Substitutions in a nanobody against an Azoarcus KTSC domain

The target is a KTSC domain-containing protein from Azoarcus, and the binder is a nanobody of 118 residues.

Target sequence: MERYQNLSGRSSITGYEIGDGQIVVEYDDGSAYLFTKGSVGAGSVTEMARLARSGYGLYSYIAAVVKKRRAKRIR

Starting nanobody: QVQLVESGGGLVQAGGSLRLSCAASGSPFSLDVVGWYRQAPGKQRDFLAVIPSSGGADYADSVKGRFTISRDNAKNTAYLQMNSLKVEDTAVYYCAATLNSYSSRAYWGQGTQVTVSS

Structure prediction before any mutation:
């Protein structure tokens, strides 16, 4: 699990893990969600990985484009 | 090693303006996301503004309308234009950034002093 840099200081995302065709996103309440290319498309997984590494914009991307309900809650 | 360097701080009278610069050295990678922060003595570091490489800037409410973050990607440099400065803006100003690299590490500058006199 990599630390999300949270450059605005205002995101509830705390961590992420990039895998083959997937990303896990961890939140400050301890929950975690698995996003896969099968569930959200390969383009969205790639963009989420880019935003996760950049430290800004991942929360907004999930809220606006991908939606948490399309992920599997794994914690 | 990668180092961010702030410049442009100094002494200015209330109502005045300053432009701060943040440049990366020691890295072949360009700036990705850049943020500006400040810390007054005895206080916690405050977020001021952030600009991703795509250009959609975001601001803290306390500085919205007075401060403008911008970037010049050809110079690998970010800026903070500070207008209508108040004594309350007196602080050490820091930039921080992530780079377009395989690493997600954020880098911090050492800070530049801004002092606003009445």
């Amino acid at each position: 699990m990599e630390r999300y840099q949270n450059l605005s200081g205002r995101s509830s995302i705390t961590g992420y893990e990039i895998g083959d065709g997937q990303i896990v996103v961890e939140y400050d309440d301890g929950s975690a969600y698995l996003f896969t290319k099968g569930s959200v498309g390969a383009g969205s997984v790639t963009e989420m990985a880019r935003l996760a590494r950049s430290g800004y914009g991942l929360y907004s991307y999930i809220a606006a484009v991908v939606k948490k309900r399309r992920a599997k809650r794994i914690r | 090693q990668v180092q961010l360097v702030e410049s442009g701080g100094g002494l200015v009278q209330a109502g005045g303006s300053l432009r701060l610069s943040c440049a990366a050295s020691g890295s072949p990678f360009s700036l990705d996301v850049v943020g500006w922060y400040r810390q007054a003595p005895g206080k916690q570091r405050d977020f001021l503004a952030v600009i991703p490489s795509s250009g959609g800037a975001d601001y803290a409410d306390s500085v919205k309308g007075r401060f403008t973050i911008s970037r010049d990607n050809a110079k690998n440099t970010a800026y903070l234009q500070m207008n209508s400065l108040k004594v309350e803006d007196t602080a050490v100003y820091y930039c921080a950034a992530t780079l377009n690299s395989y690493s997600s590490r954020a880098y911090w500058g050492q800070g530049t002093q801004v002092t606003v006199s009445s």

The site comprises the target's helical Arg53 and Ser54, Tyr16 on a strand, and loop residues Gln5, Leu7, Ser8, Arg10 and Tyr56. Numbering runs sequentially along each chain, without an antibody scheme. All structures and effects here come from comparing computer predictions, and none is measured. Each variant is judged against the parent sequence, the best design up to that point.

Would R105K, in the binder's CDR3 where Arg105 grazes the target's Gln5, hurt its grip? No, predicted binding holds about steady. Lysine keeps both the positive charge and the faint contact, which probably explains why little changes.

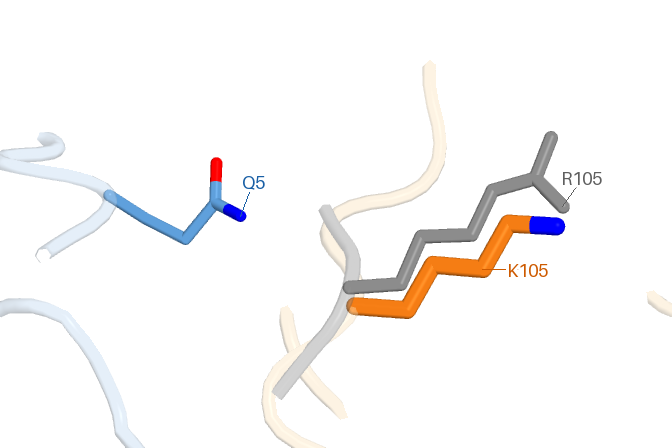
R105K beside the target's Gln5, with the old side chain gray, the new one orange and target residues blue. In every panel, a dashed line is a polar contact in that particular model; the discussion ignores those that don't recur across predictions.

The binder's Thr98, in CDR3, rests against the target's Ser54 and hydrogen-bonds to its backbone. What happens to binding with T98H? It is predicted to get much weaker. The variant has no reliable placement on the target, perhaps because a histidine ring cannot fit where the small hydroxyl reaches the backbone.

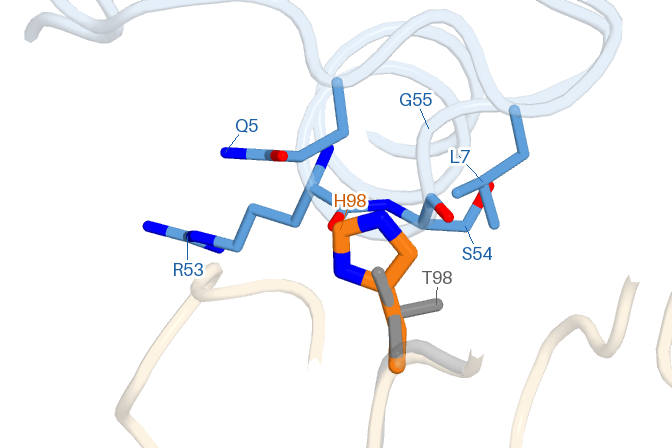
T98H overlaid on the parent's pose, near the target's Leu7, Arg53, Ser54 and Gly55.

If T98R replaces that same partner of Ser54, does the binder hold on any differently? Yes, it loses much of its predicted hold, and its position becomes uncertain. Arginine can donate hydrogen bonds, but is probably too long for such a close approach.

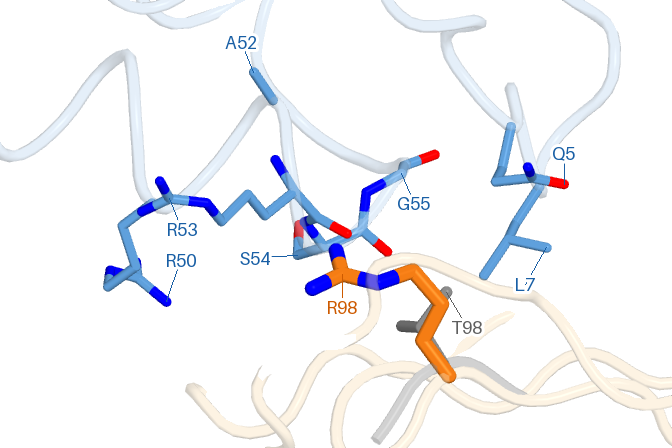
T98R overlaid on the parent's pose, with target residues including Arg50, Arg53 and Ser54.

What's the likely effect of D32T in CDR1, where the binder's Asp32 lies against the target's Ser54? A large loss in predicted binding, with no dependable pose. Threonine removes a charge and adds a branch near the backbone, and either might disturb this contact.

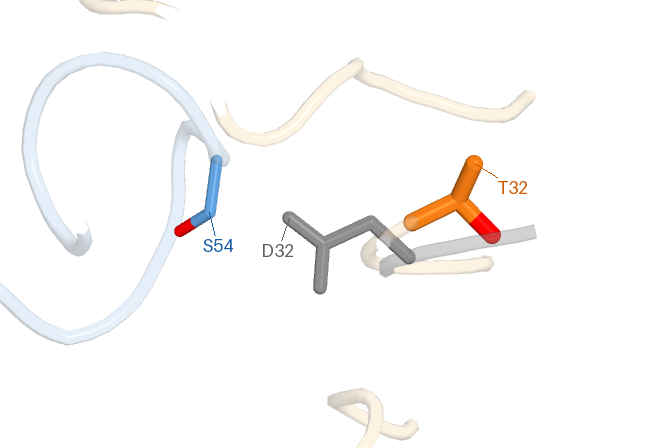
D32T overlaid on the parent's pose, beside the target's Ser54.

The binder's Val50, in CDR2, meets the target's Tyr56. Would V50W make a stronger or weaker binder? Much weaker, by prediction, and the complex no longer settles convincingly. A nonpolar group suits a tyrosine neighbor, but tryptophan's rigid double ring is likely too large.

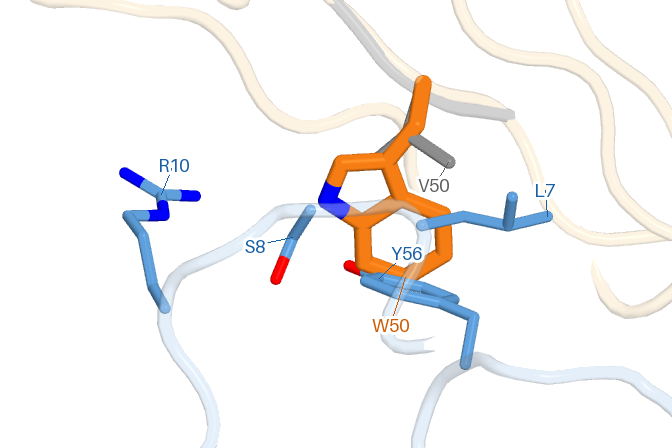
V50W overlaid on the parent's pose, among the target's Leu7, Ser8, Arg10 and Tyr56.

In CDR3, the binder's Ser104 hydrogen-bonds to the target's Tyr16 and leans on Arg53. Can S104T be regarded as beneficial? No, it is predicted to be very detrimental, leaving the pose in doubt. Threonine retains a hydroxyl, so its extra methyl group may crowd the site or strain the loop.

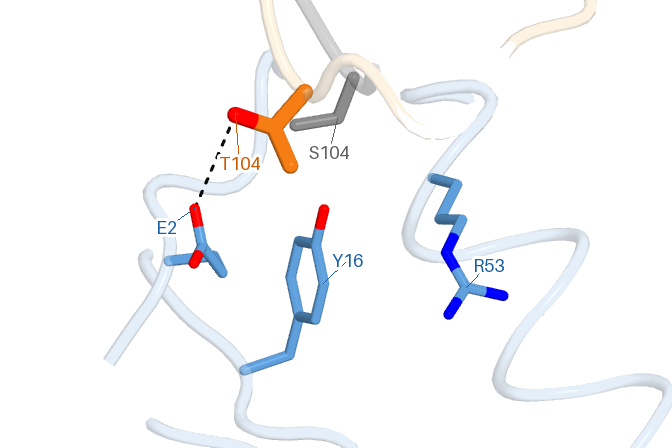
S104T with the target's Glu2, Tyr16 and Arg53.

Would Y59W hurt the grip, given that the binder's Tyr59 in CDR2 only brushes the target's Arg10? Yes, modelled binding weakens sharply, and no trustworthy pose emerges. So light a contact does not explain this; the tyrosine may support the nanobody's own structure.

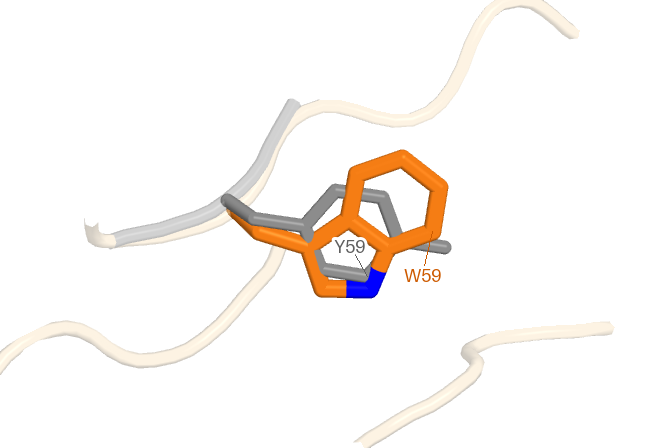
Y59W, with no target residue close enough to draw.

The binder's Val33, in CDR1, nestles against the target's Leu7, Ser54 and Tyr56. What happens if we go with V33I? Predicted binding falls steeply, and the docking becomes unreliable. Isoleucine adds just one carbon, suggesting that valine already fills the space.

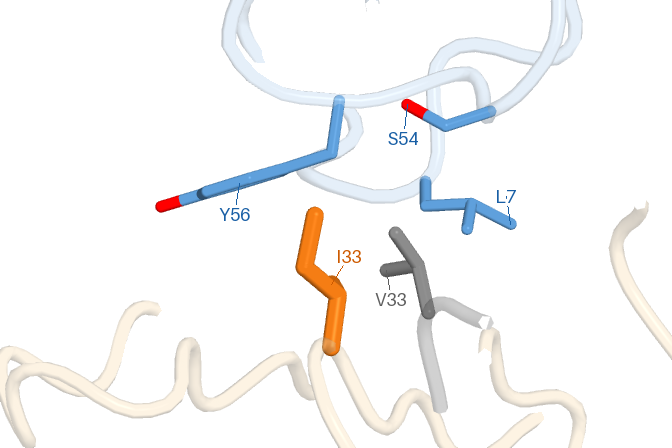
V33I among the target's Leu7, Ser54 and Tyr56.

If Y59E replaces the binder tyrosine that skims the target's Arg10, is the hold any different? Yes, it is predicted to weaken. Glutamate makes no lasting contact with the target, despite the nearby opposite charge. As with tryptophan, the cost may come from losing tyrosine's fit within the nanobody.

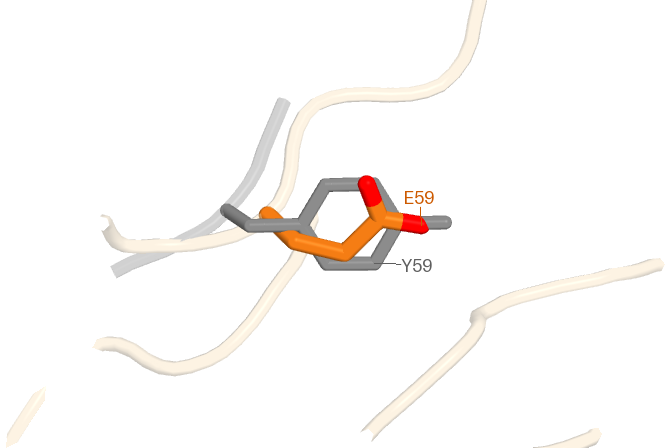
Y59E, with no target residue within drawing range.

What's the likely effect of S104D, at the binder serine that touches the target's Tyr16 and Arg53? A large predicted loss, with no well-defined complex. Aspartate could in principle pair with arginine, but like threonine it is bigger than serine, and room seems scarce.

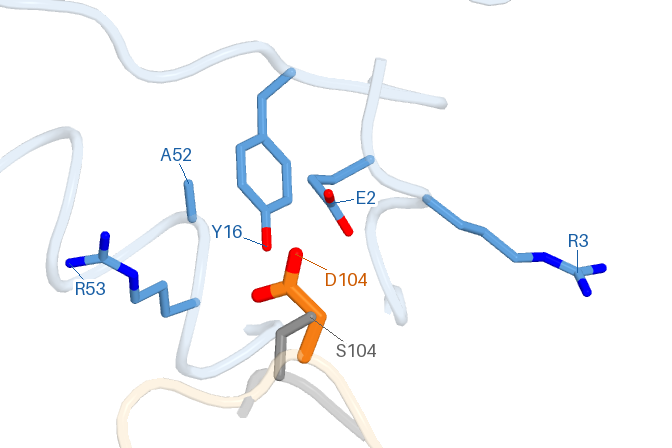
S104D overlaid on the parent's pose, with target residues including Glu2, Arg3, Tyr16 and Arg53.

The binder's Tyr102, in CDR3, makes glancing contact with the target's Arg53. Would Y102I give a stronger or weaker binder? Neither; the prediction is comparable to the parent's. Isoleucine has no persistent target contact, so the ring apparently contributes little.

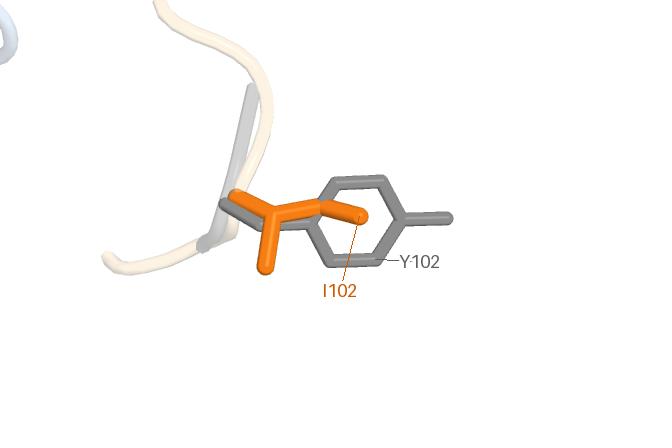
Y102I, with no target residue near enough to show.

Can P28L be called beneficial, at a binder CDR1 proline with no consistent target contact? No, it is inconsequential in the model. Leucine also stays clear of the target, and the loop seems to manage without proline's rigidity.

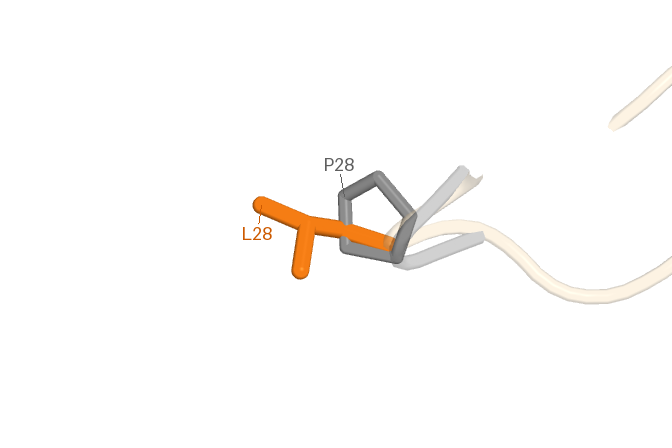
P28L, with no target residue close enough to draw.

Would G56Y hurt the grip, where the binder's Gly56 in CDR2 just reaches the target's Tyr56? No, binding is expected to stay about the same. The new tyrosine finds no stable partner on the target and presumably points into solvent.

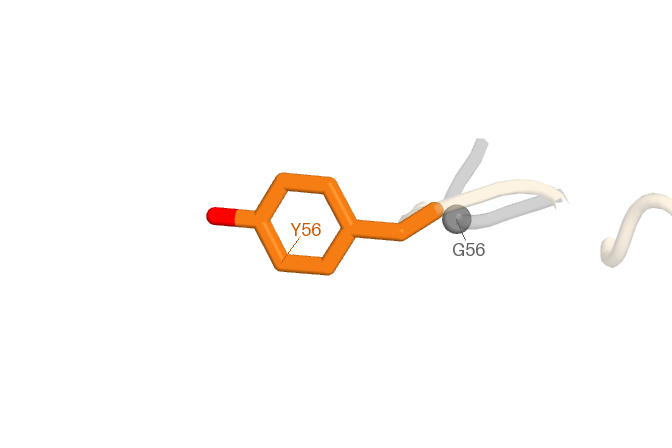
G56Y, with no target residue within drawing range.

What happens with T98Q, at the binder threonine bonded to the backbone of the target's Ser54? Computed binding gets far weaker, and the pose is again unresolved. Histidine, arginine and glutamine can all form hydrogen bonds, so threonine's compact shape is probably what matters.

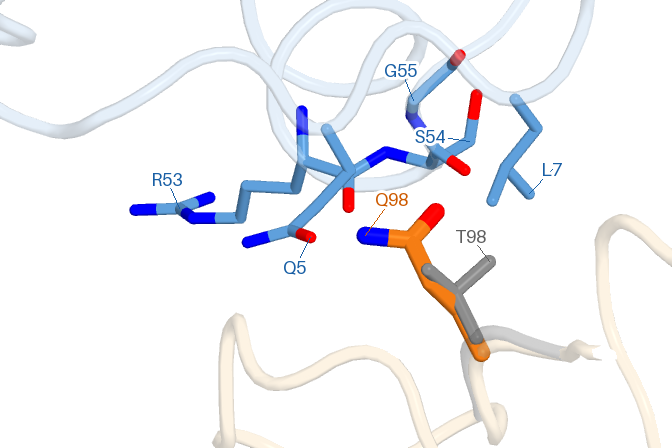
T98Q overlaid on the parent's pose, near the target's Gln5, Leu7, Arg53 and Ser54.

The binder's Pro52, in CDR2, sits against the target's Tyr56. If we swap in P52L, does the hold change? Yes, much of the predicted hold is lost, along with any clear placement. Proline often stacks well on aromatic rings and stiffens a loop, and leucine may replace neither role.

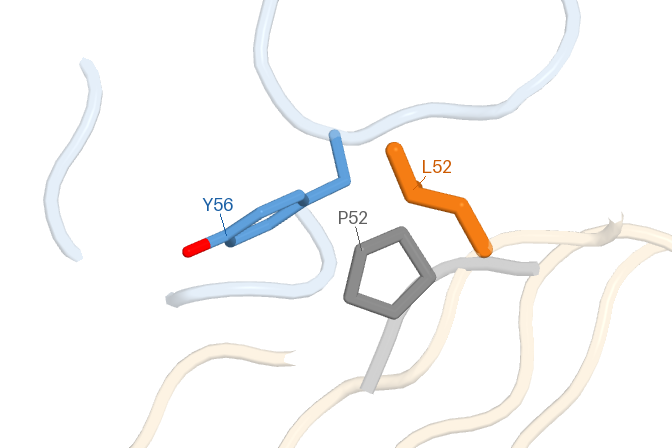
P52L beside the target's Tyr56.

What's the likely effect of V50L, at the binder valine that contacts the target's Tyr56? A gain in predicted binding, and this variant becomes the parent sequence. Leu50 keeps Tyr56 and also reaches the target's Leu7 and Ser8, while the binder's Asp58 now presses against Tyr56 and hydrogen-bonds to it. Leucine seems to fill a gap that valine leaves open and tryptophan overfills.

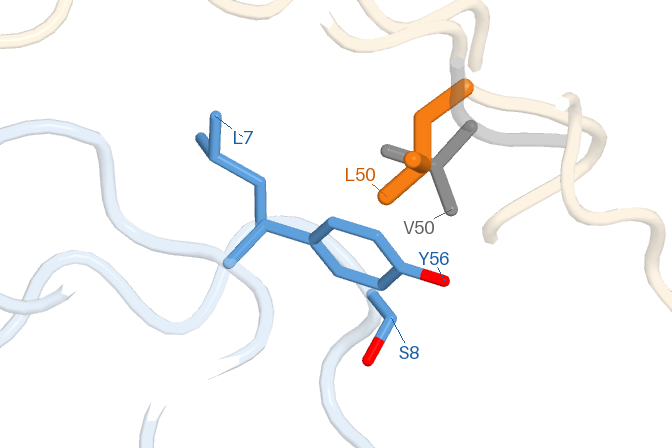
V50L with the target's Leu7, Ser8 and Tyr56.

With Leu50 in place, would S104G, which removes the binder side chain touching the target's Tyr16 and Arg53, give a stronger or weaker binder? Stronger, by prediction, and it joins V50L in the parent sequence. Gly104 only grazes the target's Gln5, Tyr16 and Arg53, and the Tyr16 hydrogen bond is gone, but the binder's Tyr102 gains one from its backbone to Arg53. Less bulk or more flexibility may let CDR3 settle better, which fits the losses with threonine and aspartate.

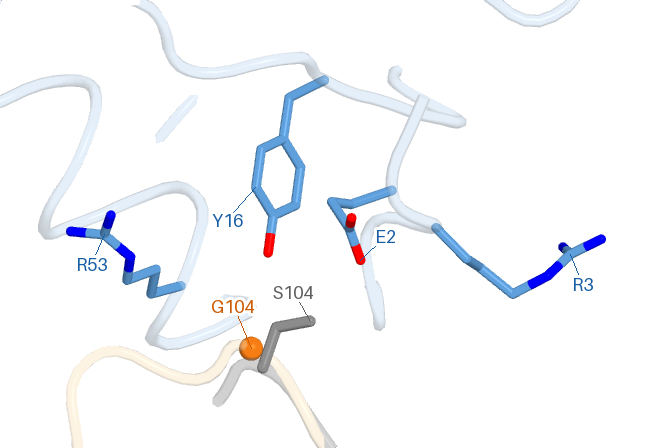
S104G with the target's Glu2, Arg3, Tyr16 and Arg53.

The binder's Asp58, in CDR2, forms a salt bridge with the target's Arg10, and both touches and hydrogen-bonds to Tyr56. Can D58Y be regarded as beneficial? No, it is predicted to be highly detrimental, and the binder has no credible pose. Tyrosine cannot supply the negative charge, and its bulk may also intrude.

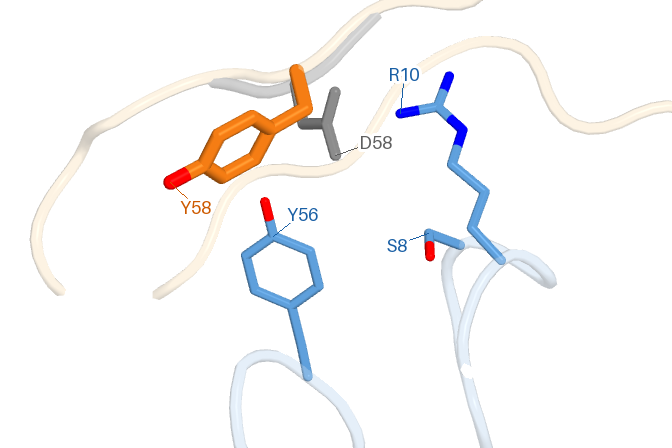
D58Y overlaid on the parent's pose, near the target's Ser8, Arg10 and Tyr56.

The best design overall carries V50L and S104G. It is predicted to bind far better than the starting nanobody, with a confidently modelled interface.

Final sequence: QVQLVESGGGLVQAGGSLRLSCAASGSPFSLDVVGWYRQAPGKQRDFLALIPSSGGADYADSVKGRFTISRDNAKNTAYLQMNSLKVEDTAVYYCAATLNSYSGRAYWGQGTQVTVSS

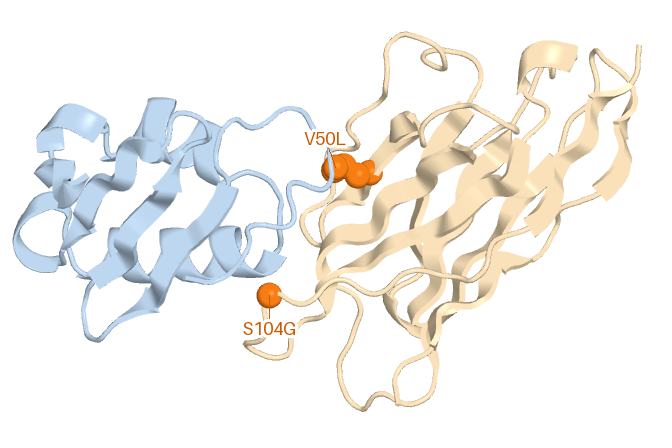
The final complex, with the target pale blue, the binder pale orange and the substituted positions as orange spheres.

What does this target want from a binder? The predictions favor closely fitted nonpolar side chains around its Leu7 and Tyr56: valine at binder position 33, leucine at 50 and proline at 52. They favor Thr98 and Asp32 against the target's Ser54, Asp58 pairing with its Arg10 and Tyr56, and glycine at 104, with the nearby CDR3 backbone bonding to its Arg53. The binder's Tyr59 is best kept, and in the final model its backbone bonds to Arg10. Framework residues Tyr37, bonded to the backbone of the target's Leu7, and Phe47, against Ser8 and Arg10, also contribute contacts, as does the binder's Ala106 against Gln5, though none of the three is varied.

The main thing the predictions disfavor is extra bulk at binder positions 33, 52, 58, 98 and 104, or a ring as large as tryptophan's at 50. Peripheral positions 28, 56, 102 and 105 tolerate the substitutions tried, but offer no predicted gain.